# Shaping a minibinder for a Paracoccaceae host attachment protein

The target is the host attachment protein from Paracoccaceae, or possibly one domain of it.

Target sequence: MAMLTSKTWVVVADSERAMILENAGDTRAPVLRQVQRFEAPEVLNAPGGPADQGRDQRTPVEPPDRVRQAAEAMVGDVLARLAKGGFEQLVLVAPPQVLGAIRDRMPVAVKALVKAEVPKTLTKHPLPKVAELVAEALAEA

Starting binder: SDRERRFLDLIREVHRAAIQQGMSSRAAFRFLEEFLRRAKKRGRGDYDALMRALQRLLEALKRR

Folding the sequences together gives this model.
């Protein structure tokens, strides 16, 4: 059974934004505090650039690739920060598609420190609520 | 899978042992990634060879 210790970090993400949080409190009184925030790059429509020559409208096929690429770029930035360390235990909180993207790209040494995953979108929830759900997930891990 | 769980558990133990030897967390991650790269190449990706290499590393780290 794992606990939300002072060396626990939490990633809370969706496809547009992410936060890395630390427990600045202790196990009995956890206090999640932001280490860093990330946002997916803004998806650019095909402005008057090369894709517009000969046509005034953007093709619908481009948005899915650019949205996915933006989310993947954000995940890369999150993982680059995690690779600098500072934690001994990690919890991932994200919708299943984002969890998969994170797991697939994690360096193995970071992946080994993941103790729980919460397949929920909590990026807009109060941090005390996130701490409560994380503590529950760790207890069940 | 059970093999993946054992692998990740052993990696976690090596990381902890490296920290206890005074490595920073960042240095421990770099050390493990390089060790794994070399060990996978030497063992040609064989799981048992990799696990044996990791176990020996863990024992060496704990003796200091």
């Amino acid at each position: 059974m794992a606990m939300l210790t002072s060396k626990t970090w939490v990633v809370v993400a969706d496809s547009e934004r992410a936060m890395i949080l630390e427990n600045a409190g202790d196990t009995r009184a956890p206090v999640l505090r932001q280490v860093q925030r990330f946002e997916a790059p803004e998806v650019l429509n095909a402005p008057g650039g090369p894709a517009d020559q000969g046509r005034d409208q953007r093709t619908p096929v481009e948005p899915p690739d650019r949205v996915r690429q933006a989310a993947e770029a954000m995940v890369g930035d999150v993982l680059a920060r995690l690779a600098k360390g500072g934690f001994e235990q990690l919890v991932l909180v994200a919708p299943p598609q984002v969890l998969g993207a994170i797991r697939d790209r994690m360096p193995v040494a970071v992946k080994a420190l993941v103790k729980a995953e919460v397949p929920k979108t909590l990026t807009k929830h109060p941090l005390p609520k996130v701490a409560e759900l994380v503590a529950e997930a760790l207890a069940e891990a | 899978s059970d093999r993946e769980r054992r692998f990740l558990d052993l990696i976690r133990e090596v990381h902890r042992a490296a920290i206890q030897q005074g490595m920073s967390s960042r240095a421990a991650f770099r050390f493990l990634e390089e060790f794994l790269r070399r060990a996978k190449k030497r063992g040609r990706g064989d799981y048992d060879a990799l696990m044996r290499a990791l176990q020996r590393l863990l024992e060496a780290l704990k003796r200091r």

Every structure and every effect on binding described here comes from computation, and none has been measured.

## The binder's helices against target A109 and A112

What would you expect from applying I11V+R26N to the starting binder, our first baseline? Expect weaker binding, probably. Both shorter side chains keep their partners: V11 on helix 1 lies against target A112, and N26 on helix 2 against target K84. Binder R12 even adds packing on A112. The contacts do not explain the loss, and neither mutation can be singled out.

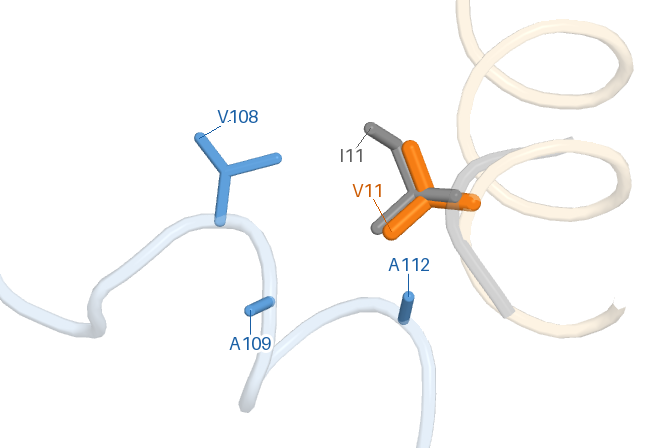
I11V near target V108, A109 and A112, with the old side chain in gray, the new one in orange and target residues in blue. Only one of the repeated predictions is pictured each time, with dashes for its possible hydrogen bonds; a bond that most other predictions lack is treated as absent in the text.

Does L32D make the binder less effective? Yes, it is predicted to be far less effective. L32 on helix 2 rests against target A109, whereas the variant cannot be placed reliably on the target. Alanine offers only a methyl group, so a carboxylate here would probably give up water without finding a polar partner.

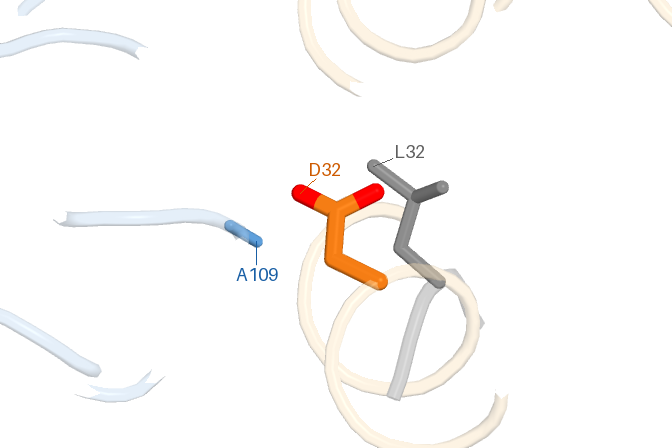
L32D beside target A109, with the variant laid onto the earlier design's pose.

In which direction does R12E shift affinity? Sharply downward, according to the prediction. R12 on helix 1 donates a hydrogen bond to the backbone of target A112, but sits near the similarly charged target K115. Reversing the charge might seem helpful, yet the variant has no dependable binding pose. Glutamate cannot donate that bond and, perhaps more importantly, may bring negative charge up against the backbone carbonyl.

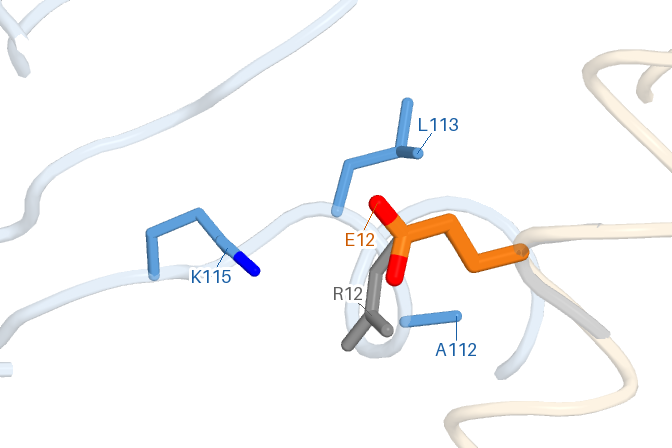
R12E overlaid on the earlier pose, near target A112, L113 and K115.

## The target's G85–E88 loop

Would the S25I variant bind better or worse than the baseline? Neither; predicted binding is about the same. S25 on helix 2 touches target G85 and hydrogen-bonds to the backbone of G86. Isoleucine has no hydroxyl and instead lies across target K7, G86, F87 and E88. Binder I19 also reaches E88, while binder R26 and F29 lose target K84 and F87, respectively. Gains and losses may cancel, and the mutation is not kept.

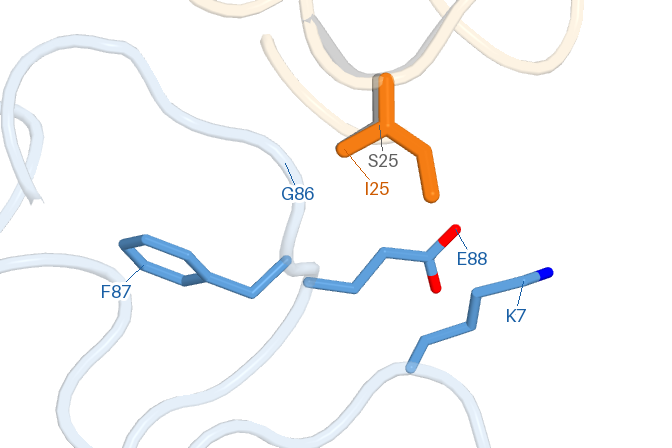
S25I among target K7, G86, F87 and E88, with the old binder laid onto the new pose.

Gain, loss or no change from S25A+R44L? A predicted loss. A25 still touches target G85 but cannot make serine's hydrogen bond, and position 44, in a binder loop, has no lasting target contact in either form. Helix 1 picks up some packing, but its E4 loses a salt bridge to target K111. The missing polar contacts may be responsible, though the two mutations cannot be judged separately.

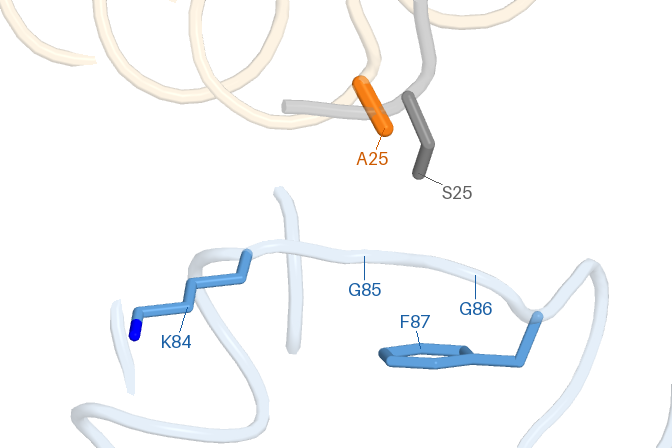
S25A beside target K84, G85, G86 and F87.

## Around the target's V108–L113 helix

What should happen to binding with L36V? Expect it to strengthen. Leucine and valine at this helix 2 position both merely graze target V108. The differences lie elsewhere: binder I11 now meets target V108 and A109, and binder R12 meets target L113, although S25 loses its hydrogen bond. The smaller residue may let the helices settle differently. L36V joins the baseline.

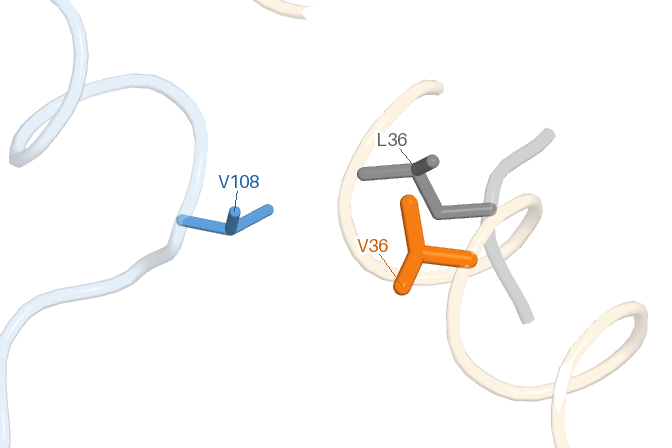
L36V next to target V108.

Does L8I leave the binder less effective? Yes, much less so in the prediction. Both isomers at this helix 1 position contact target K111 and A112, and binder R12 simply shifts its packing from target L113 to A112. That hardly accounts for so large a drop. Isoleucine branches closer to the backbone, which may fit poorly here.

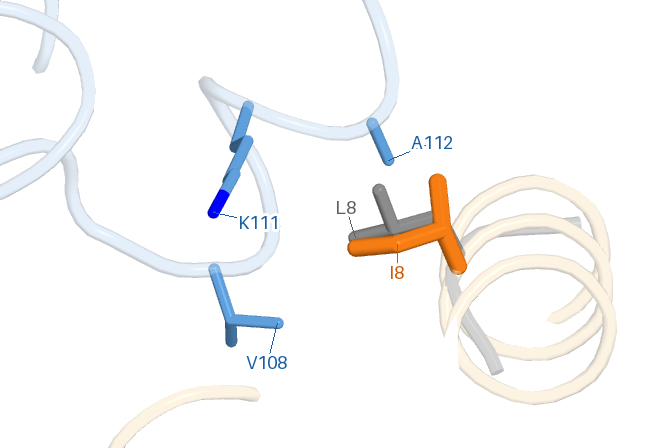
L8I with target V108, K111 and A112.

Which way does L8M+R12M move affinity? Predicted affinity falls steeply. In the baseline, L8 sits against target K111 and A112, while R12 bonds to the A112 backbone and touches L113. With two flexible methionines on helix 1, no trustworthy pose emerges, so this variant alone cannot show which mutation does the damage.

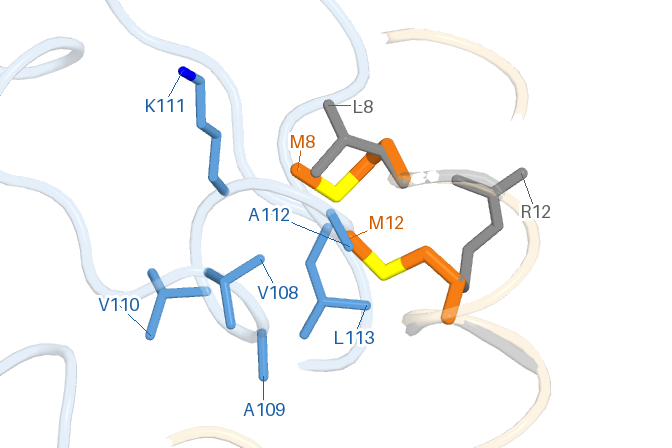
L8M+R12M overlaid on the earlier pose, along target V108 to L113.

## Helix 2 across target K84 and A109

Would R26W bind better or worse than the baseline? Far worse, the model suggests. Binder R26 leans on target K84 despite their shared positive charge. Tryptophan removes that repulsion, but the variant's position on the target becomes uncertain. Its rigid double ring may be too bulky for this site.

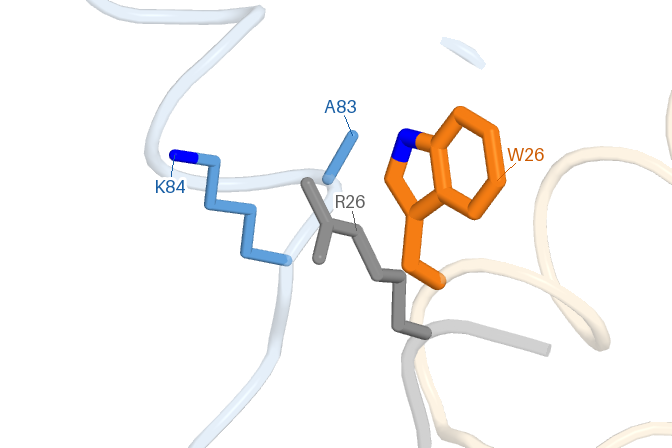
R26W near target A83 and K84.

Is R30Q+L32I a gain, a loss or no change? A computed gain. On helix 2, position 30 makes no sustained target contact before or after, and I32 keeps leucine's hydrophobic contact with target A109. Binder S25 recovers its hydrogen bond to target G86, while binder I11 lets go of V108 and A109. The restored bond may help, but the credit belongs to the pair, and both mutations are carried forward.

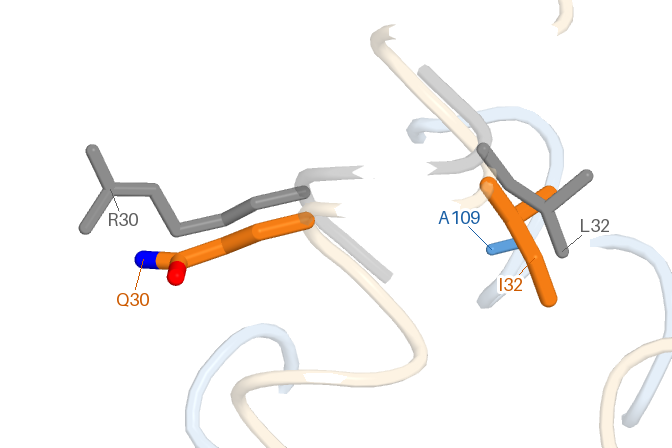
R30Q+L32I, shown with target A109.

What would you expect from E33H? Expect weaker binding. E33 on helix 2 rests on target P107 and hydrogen-bonds to the backbone of V108 and A109; histidine holds no steady contact. Those two residues begin a target helix, where exposed backbone NH groups typically welcome a negative carboxylate. A mostly neutral ring is probably a poor substitute.

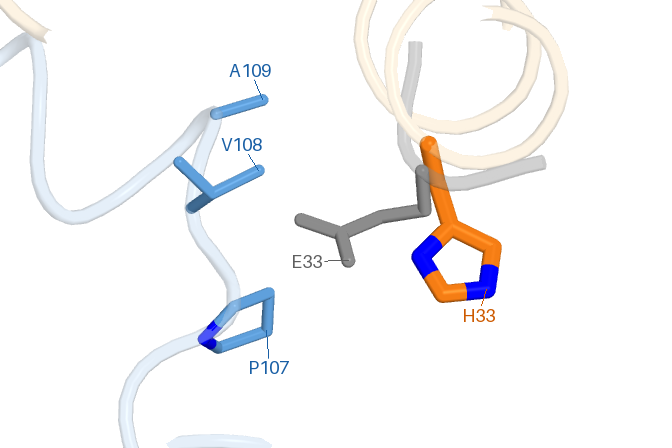
E33H beside target P107, V108 and A109.

## Target K111 and the neighbouring hydrophobic patch

Does E4A make the binder less effective? Yes, and the predicted loss is large. E4 on helix 1 forms a salt bridge with target K111, while short, uncharged alanine does not engage the target. No other contact changes, which points to this charge pair as an important anchor.

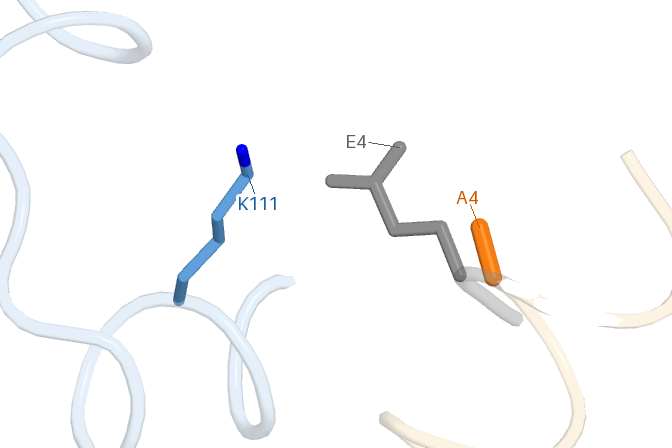
E4A opposite target K111.

Which direction do you predict for affinity with H15N+F29M? Downward; it is computed to drop. Binder F29 on helix 2 spans target A83, G85, F87, A109, V110 and L113, and methionine keeps all but L113. On helix 1, H15 brushes target F87 and L113, whereas N15 brushes only L113. Looser packing around this patch may be the cause, with either mutation or both contributing.

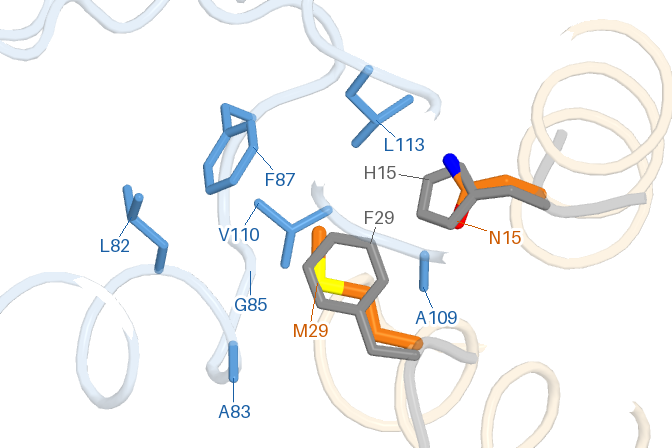
H15N+F29M with target residues including A83, F87, A109, V110 and L113.

Would the F29L variant bind better or worse than the baseline? Better, by prediction. Of the broad target patch under phenylalanine, leucine retains only A109, while binder H15 gains contact with target E88. The shrinking footprint does not explain the improvement, although a compact hydrophobic residue might let the rest of the binder seat more comfortably. F29L enters the baseline.

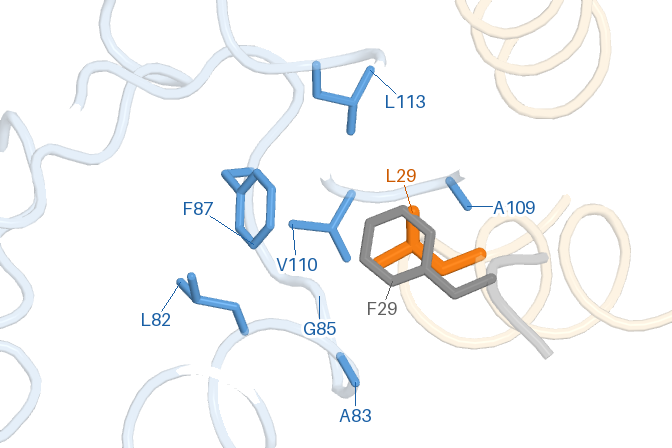
F29L amid target residues including A83, G85, F87, A109 and L113.

## The ends of the target helices and the adjoining loops

Gain, loss or no change from R12M? Essentially no predicted change, so R12 stays. Methionine gives up the hydrogen bond to target A112 and only skims A112, L113 and K115, but it also removes the repulsion with K115. These effects may balance. The result casts suspicion on L8M in the earlier pair, although the baseline has changed since then.

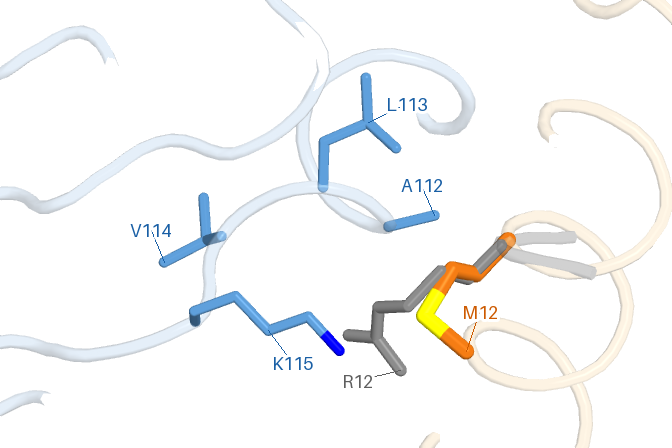
R12M near target A112, L113, V114 and K115.

What would you expect if the binder carried E33L? Expect much weaker binding. Leucine still touches target P107 and A109 and adds A83, but cannot accept the backbone hydrogen bonds from V108 and A109. Other helix 2 contacts rearrange, and binder S25 loses its bond to target G86. As with histidine, the likely problem is losing a carboxylate that caps the target helix.

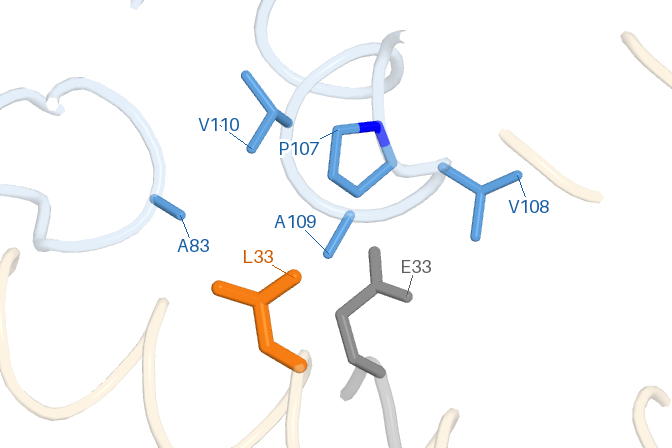
E33L with target A83 and P107 to V110.

Does R26F render the binder less effective? No, it is modelled as about equally effective, and the baseline keeps R26. Phenylalanine lies against target K84 just as arginine does, presumably along the lysine's hydrocarbon stem. This position appears not to need a positive charge, and it accepts a single aromatic ring.

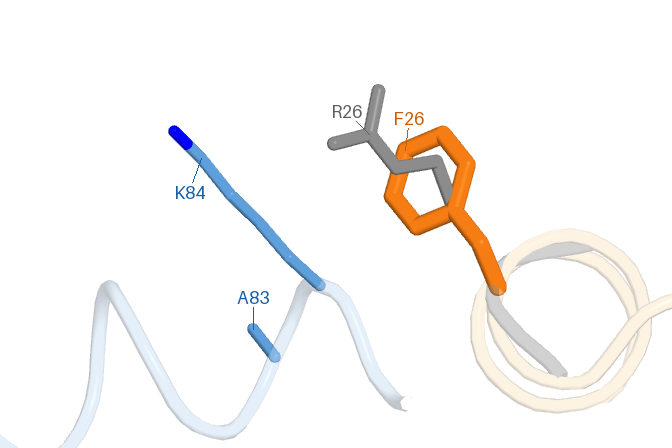
R26F beside target A83 and K84.

Which way does R26W+I32V shift affinity? Far downward, in the prediction. W26 contacts target A83 in place of K84, and the shorter V32 no longer holds target A109. Binder R12 also loses its hydrogen bond, and binder H15 and S25 lose packing on target E88 and G85, respectively. R26W alone is harmful on an earlier baseline, so valine's share is uncertain.

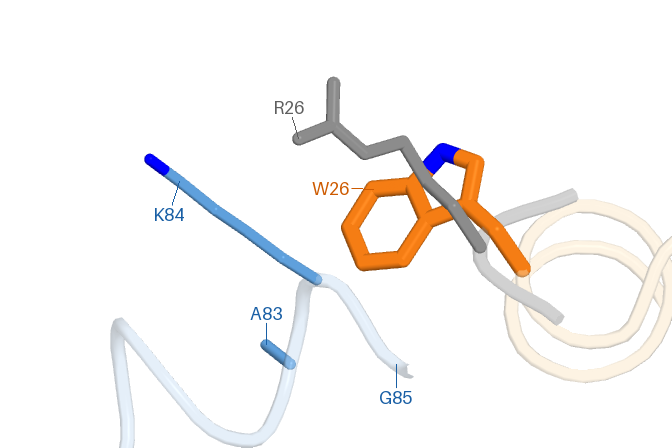
R26W with target A83, K84 and G85.

Would S25M bind better or worse than the baseline? It is predicted to bind far worse. Methionine trades serine's contact with target G85 and hydrogen bond to G86 for packing on K7, G86, F87 and E88, while binder L29 gains target V110. Isoleucine reaches the same residues from position 25 without penalty on the starting binder, so the contacts alone give no explanation. Methionine's flexibility or the changed baseline may matter.

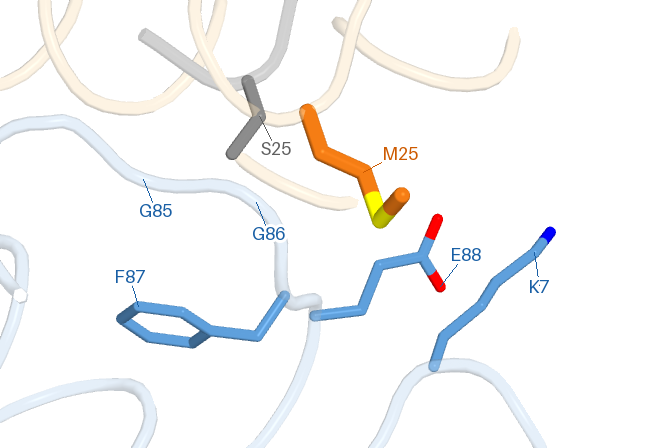
S25M among target K7 and G85 to E88.

## What the target wants from a binder

The best design carries F29L+R30Q+L32I+L36V and is predicted to bind far better than the start, with a confidently modelled interface.

Final binder: SDRERRFLDLIREVHRAAIQQGMSSRAALQFIEEFVRRAKKRGRGDYDALMRALQRLLEALKRR

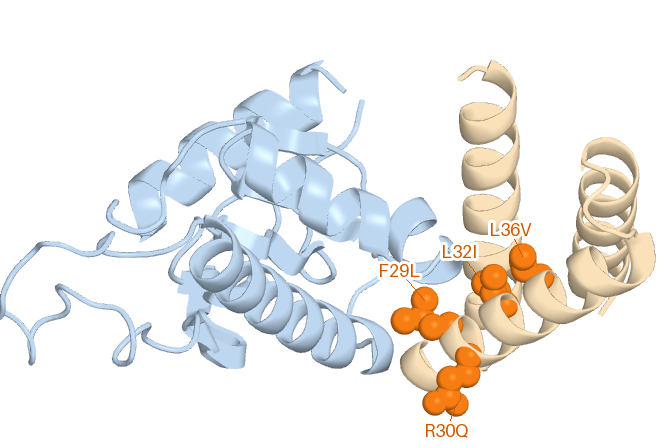
The final complex, with the target in pale blue, the binder in pale orange and side chains that differ from the start as orange spheres.

The predictions favor two acidic anchors on the binder: E4 to pair with target K111, and E33 to accept backbone hydrogen bonds from target V108 and A109. Hydrophobic packing does not make up for the carboxylate at 33.

They also favor a closely fitted hydrophobic face against target V108, A109 and A112, built from binder F7, L8, I11, L29, I32 and V36. Shape seems to count for more than size. Leucine is preferred at 8 and 29, valine at 36, and isoleucine at 32 when accompanied by Q30.

The binder's rim allows more choice. H15 lies against target E88 and L113, and S25 bonds to target G86, though isoleucine at 25 is tolerated in the starting design. Position 12 accepts arginine or methionine, and position 26 arginine or phenylalanine.

The predictions argue against removing either acidic anchor, putting negative charge at 12 or 32, and using isoleucine at 8, methionine at 25 or tryptophan at 26.